Engineer: The target is 2-phospho-L-lactate guanylyltransferase from Propionibacteriaceae.

Target sequence: MAHEPPPPSAPVQVVLPFKDLTRAKSRLLGVPAVVRGRLAQLMLLHTVSAWNQVGASVRIVSAAAGTGSLLRGHGLRATVLPDPGRGLNAAFARGAEDADEHRLLVATMADLPAISAQDLQRALGTIGAGPGRWFVRDAAGTGTSLLAARELALQPLFGTDSARRHQELGAVELDVPAPLRHDVDTLSDLTALATAGALPAAMAGLLGPDGVPFEHLTATVGEAEPDGVRLLLADGTAMSAPREVLAAEVIGWRCGQRVQVTRDREGRVRAVWL

Starting minibinder: MDLSKLTKDELNRVIYDYLREQGIDVDPADIGLYFAKRLPEPNTYIIMRVDPKTGDNEIVILARLPA

None of these binders has been made or tested; all structures and outcomes are computed.

Should A36G with R38Y go into affinity maturation?

Analyst: No, predicted binding falls sharply. The binder's Ala36 and Arg38 pair backbone to backbone with target Ile251 and Glu249, and Arg38 also rests against both. The variant has no reliable pose. Flexible glycine may loosen the strand, or tyrosine may fit poorly.

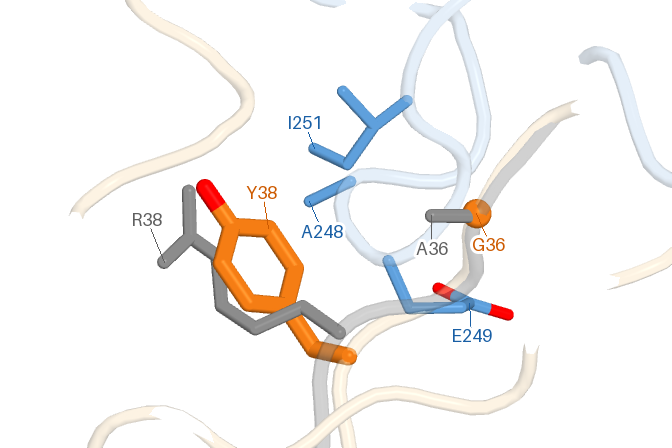
R38Y and A36G near target Glu249 and Ile251, with old side chains gray, new ones orange and target residues blue. In every panel, a dashed line is a polar contact in that particular model; some don't hold up in repeat predictions, and the text doesn't count them.

Engineer: What is the expected effect of Y34F with V50Y?

Analyst: They are expected to enhance binding, making this the running best. Binder position 34 keeps its backbone hydrogen bond to target Arg254. At binder position 50, valine touches target Arg254 and Gln257, whereas tyrosine lies against Gly256 and Gln257 and hydrogen-bonds to Gly256's backbone. That bond may help, though neither swap appears alone.

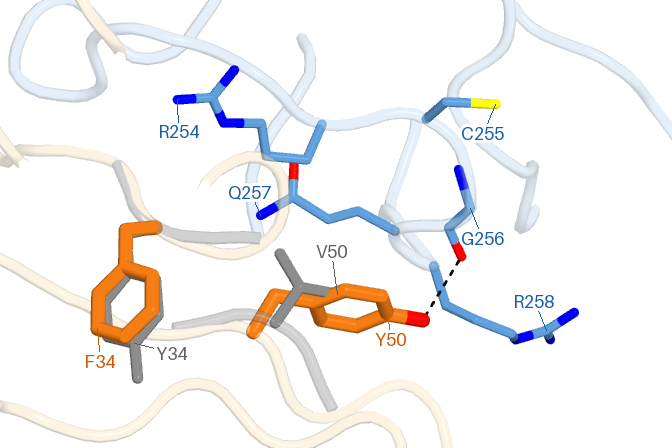
V50Y and Y34F near target Arg254, Gly256 and Gln257.

Engineer: Do L33F and F34E make the running best less sticky?

Analyst: Yes, much less, by prediction. Binder Leu33 only grazes target Arg254, while Phe34 bonds to it through the backbone. No convincing complex emerges. Glutamate might seem suited to a nearby arginine, but losing the ring could destabilize the binder's first strand.

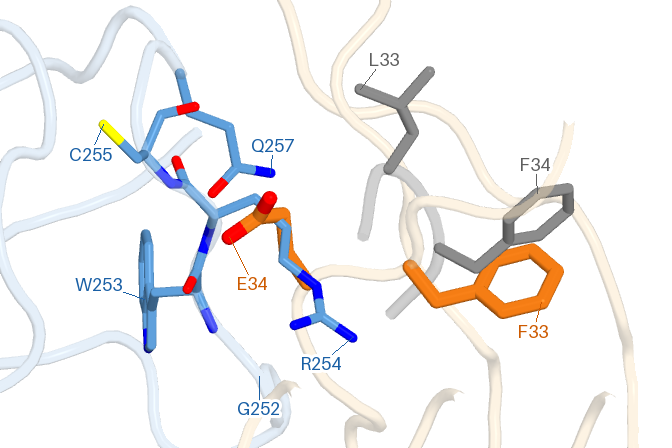
F34E and L33F near target Trp253 and Arg254.

Engineer: Do A36L and I46L improve affinity?

Analyst: No, predicted affinity is about steady, so neither is kept. Binder Leu36 preserves the backbone pairing with target Ile251, which needs no particular side chain. Leu46 settles against target Gly73, which isoleucine only brushes, while binder Ser4 loses touch with Ile251.

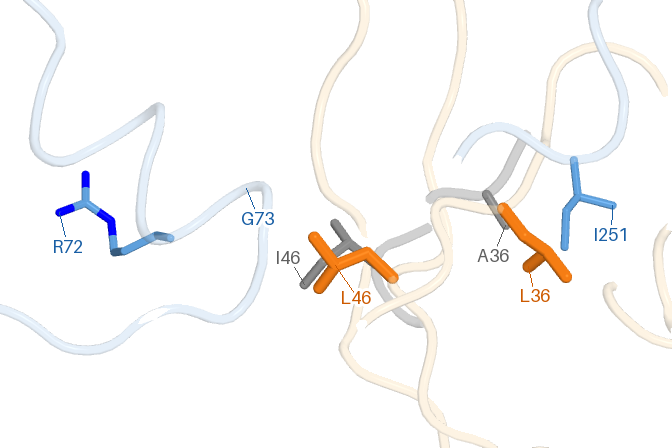
A36L and I46L near target Arg72, Gly73 and Ile251.

Engineer: Are F35Y and L39F worth taking into maturation?

Analyst: No, they seem to undermine binding badly in the model. Binder Phe35 nestles among target Val250, Gly252, Arg254 and Leu274, and binder Leu39 meets target His74 and Gly75. The variant cannot be placed with confidence. An added hydroxyl or a bulkier ring could crowd these sites.

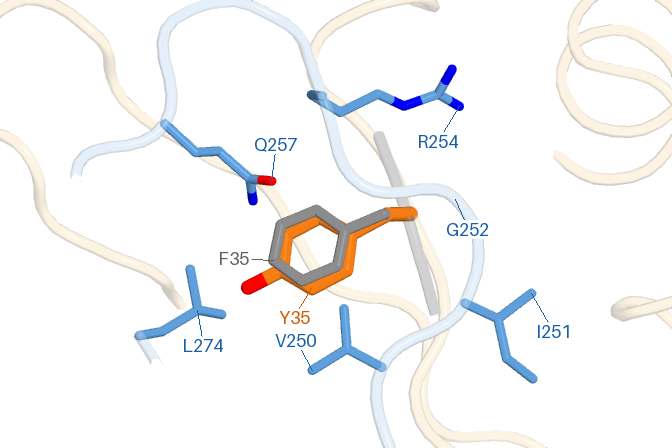
F35Y near target Val250, Gly252, Arg254 and Leu274.

Engineer: Briefly, what should G32D with K37F do?

Analyst: They are expected to diminish binding greatly. Binder Gly32 makes a backbone hydrogen bond to target Arg254, and Lys37 lies against target Glu249. The new pose is uncertain. Aspartate may restrict a backbone that needs glycine's freedom, and phenylalanine removes a positive charge beside an acid.

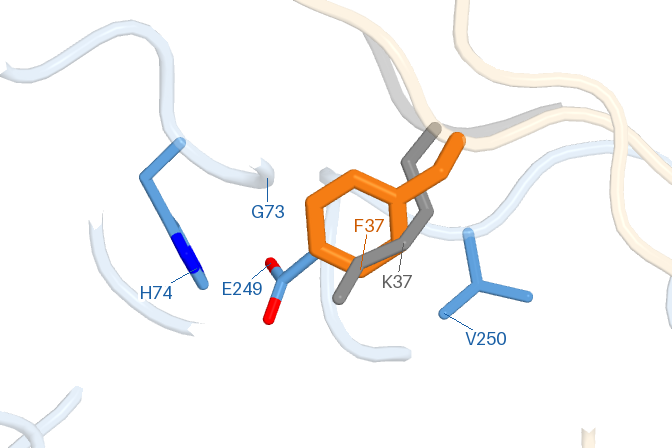
K37F near target His74 and Glu249.

Engineer: Is the binder less sticky with R38M and Y45W?

Analyst: Yes, it is predicted to be far less sticky. Binder Arg38 and Tyr45 both lean on target Ile251, and no dependable pose survives their replacement. Methionine gives up the charge next to target Glu249, while tryptophan may be too large beside Ile251.

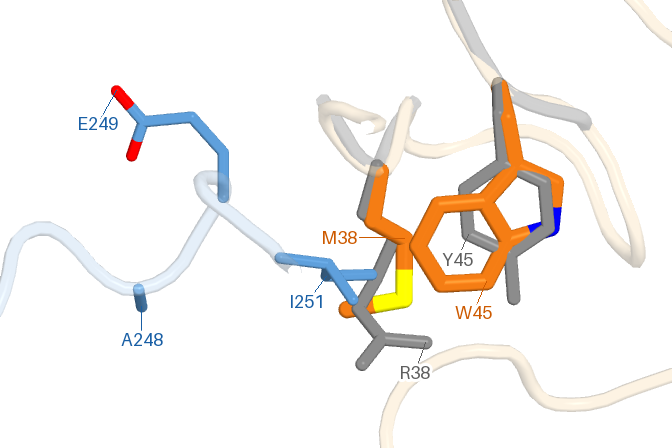
R38M and Y45W near target Glu249 and Ile251.

Engineer: Does affinity rise with K8Q and K37R?

Analyst: Yes, predicted affinity improves, and this becomes the running best. Binder Lys8 hardly reaches target Arg254, but Gln8 hydrogen-bonds to it and to the backbone of target Trp253. Binder Arg37 retains lysine's contact with target Glu249, adding His74 and a bond to Gly73's backbone. Neutral glutamine plausibly suits an arginine neighbor, and arginine offers more donors than lysine. Either could contribute.

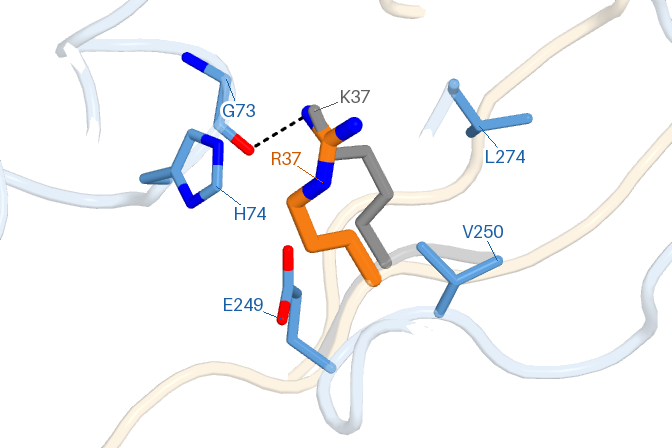
K37R near target Gly73, His74 and Glu249.

Engineer: Should L3A and P40A go forward?

Analyst: No, modelled binding is much weaker, with no trustworthy pose. Binder Leu3 covers part of target Ile251, which alanine is probably too short to do. Binder Pro40 has no consistent target contact here, but may stiffen its loop.

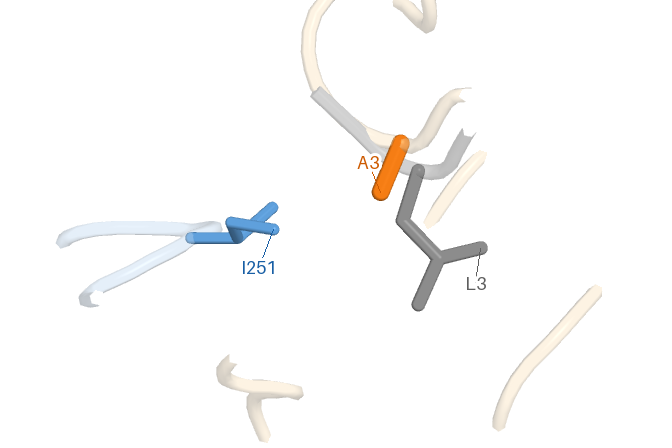
L3A near target Ile251.

Engineer: What effect is expected from F34D with I46L?

Analyst: A large loss of binding is expected. Binder Phe34 bonds through its backbone to target Arg254, and Ile46 skims target Arg72, Gly73 and Gly75. The variant finds no settled position. I46L is tolerated alongside A36L, so suspicion falls on the aspartate, which is poor at forming strands.

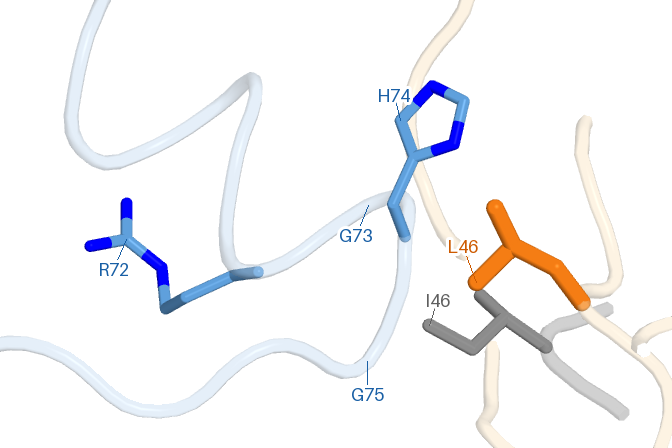
I46L near target Arg72, Gly73 and Gly75.

Engineer: Do L33E and F34D reduce stickiness?

Analyst: Yes, predicted stickiness drops steeply. Binder Leu33's light touch and Phe34's backbone bond both involve target Arg254, yet two acids there yield no credible complex. Every design with an acid at position 34 fares badly, suggesting the ring supports the binder's own structure.

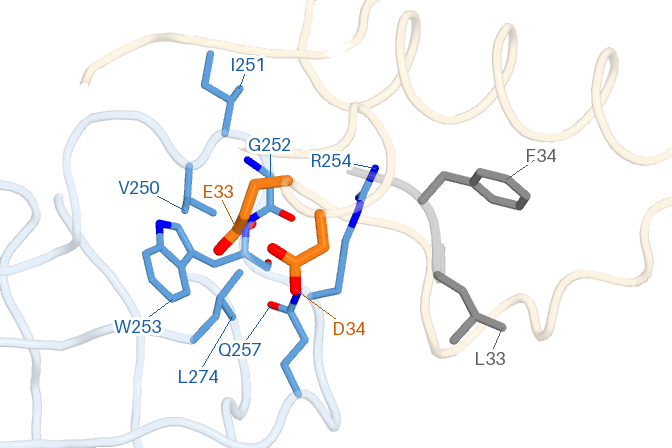
F34D and L33E near target Trp253 and Arg254.

Engineer: Do I46N and N57H improve affinity?

Analyst: Yes, predicted affinity improves greatly, giving a new running best. Binder Asn46 turns a glancing contact into a hydrogen bond with target Gly73's backbone, plausibly satisfying an exposed polar group. Binder His57 rests on target Leu274, which asparagine scarcely reaches.

Elsewhere, binder Pro40 meets target Gly75, and Tyr50 gains a bond to target Arg258's backbone. Binder Gly32 loses its bond to Arg254, and Ile59 its contact with target Arg72. The credit can't be divided between the swaps.

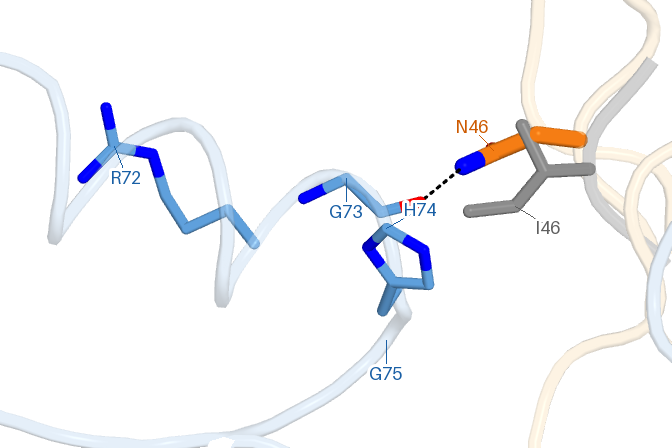
I46N near target Arg72, Gly73 and His74.

Engineer: Do F35L and P40V belong in the maturation round?

Analyst: No, they substantially weaken predicted binding. Binder Phe35 spans target Val250, Gly252 and Leu274, but leucine retains only Gly252, apparently underfilling the site. Binder Val40 gives up proline's contact with target Gly75 and just grazes target Ser49.

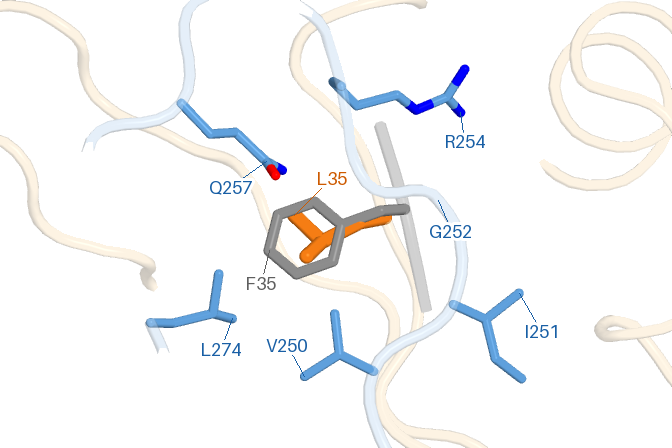
F35L near target Val250, Gly252 and Leu274.

Engineer: What should Y45F with G55V do to binding?

Analyst: They are expected to diminish it severely, leaving the pose unresolved. Binder Tyr45 lies on target Ile251, as phenylalanine presumably could, and binder Gly55 has no lasting target contact at this stage. The contacts don't explain the loss, though valine might strain the backbone.

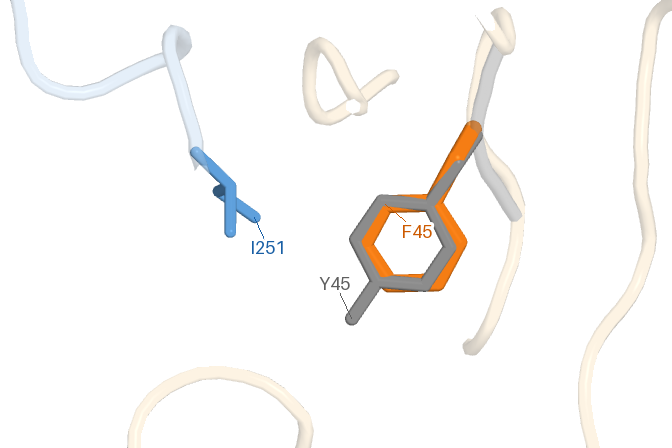
Y45F near target Ile251.

Engineer: Is the binder less sticky with Y50P and G55I?

Analyst: Yes, far less in the prediction, and no clear pose remains. Proline cannot reproduce binder Tyr50's bonds to the backbones of target Gly256 and Arg258, and tends to break strands. Isoleucine puts another branched side chain in place of binder Gly55, so either swap may hurt.

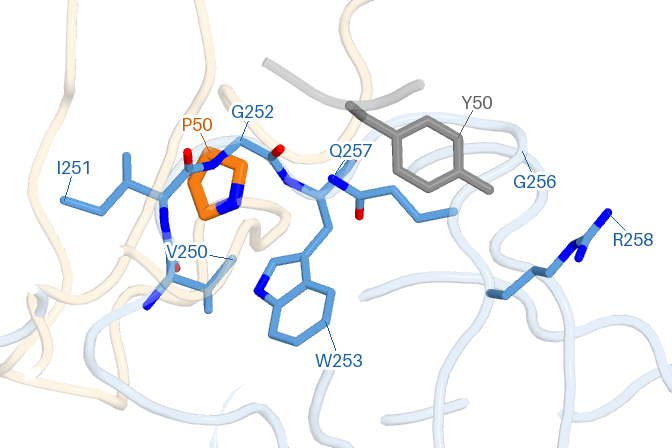
Y50P near target Gly256, Gln257 and Arg258.

Engineer: Do I31E and Y50Q raise affinity?

Analyst: No, predicted affinity drops a long way. Binder position 31 only brushes target Arg254, before and after. Gln50 loses tyrosine's bonds and its contact with target Gly256 and Gln257, merely skirting Arg258 and Leu274.

Binder Gln8 trades both hydrogen bonds for simple contact with Arg254, and Leu3 leaves target Ile251. New contacts from binder Leu11 to target Gly252, and from Asn46 to target Arg72's backbone, apparently don't compensate.

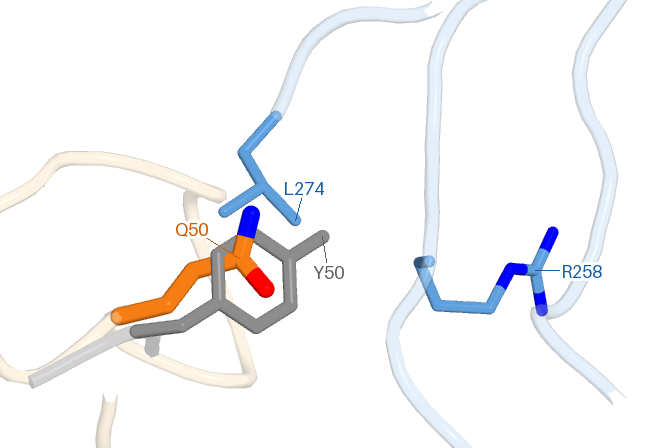
Y50Q near target Arg258 and Leu274.

Engineer: Should Y50W and H57W go into maturation?

Analyst: No, they seem to lower predicted binding. Binder Trp50 lies against target Gly256, Gln257 and Arg258 but lacks tyrosine's hydrogen bonds. Binder Trp57 hardly meets target Leu274, where histidine sits snugly. Larger rings don't appear to fit better.

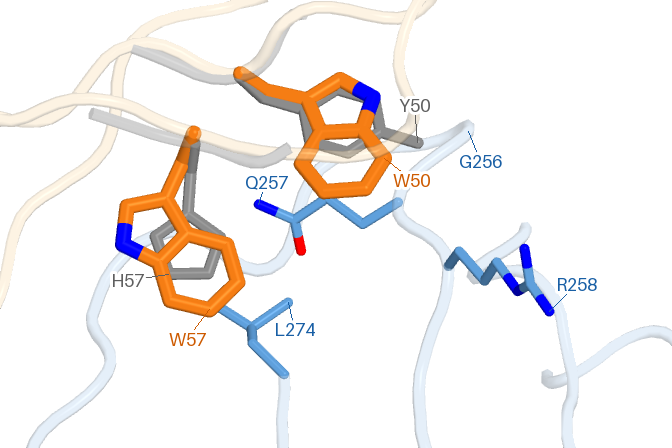
Y50W and H57W near target Gly256, Gln257, Arg258 and Leu274.

Engineer: Which design is best overall?

Analyst: The one carrying Y34F, V50Y, K8Q, K37R, I46N and N57H. It has a confidently modelled interface and is predicted to bind far better than the start.

Its sequence is: MDLSKLTQDELNRVIYDYLREQGIDVDPADIGLFFARRLPEPNTYNIMRYDPKTGDHEIVILARLPA

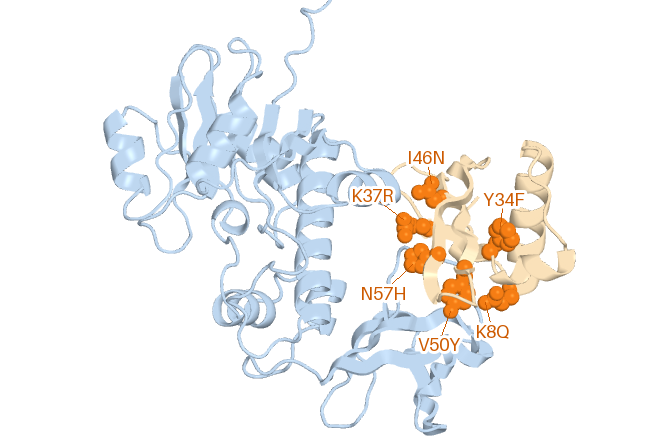
The whole final complex, with the target pale blue, the binder pale orange and side chains that differ from the start as orange spheres.

Engineer: What does this target want from a binder?

Analyst: The predictions favor a strand pairing with target Glu249 and Ile251 through binder positions 38 and 36, with binder Leu3, Leu11 and Tyr45 gathered around Ile251. They favor phenylalanine at 35 against target Val250, Gly252 and Leu274, an aromatic at 34, and arginines at 37 and 38 beside Glu249.

Around that core, they favor side chains that bond to the target's backbone: Gln8 to Trp253, Arg37 and Asn46 to Gly73, and Tyr50 to Gly256 and Arg258. A modest ring at binder position 57 suits Leu274.

They disfavor acids at binder positions 31 to 34, branched residues at 55, trimming Leu3, and replacing Phe35, Arg38 or Tyr50. Since all swaps come in pairs, each single-position preference remains an inference.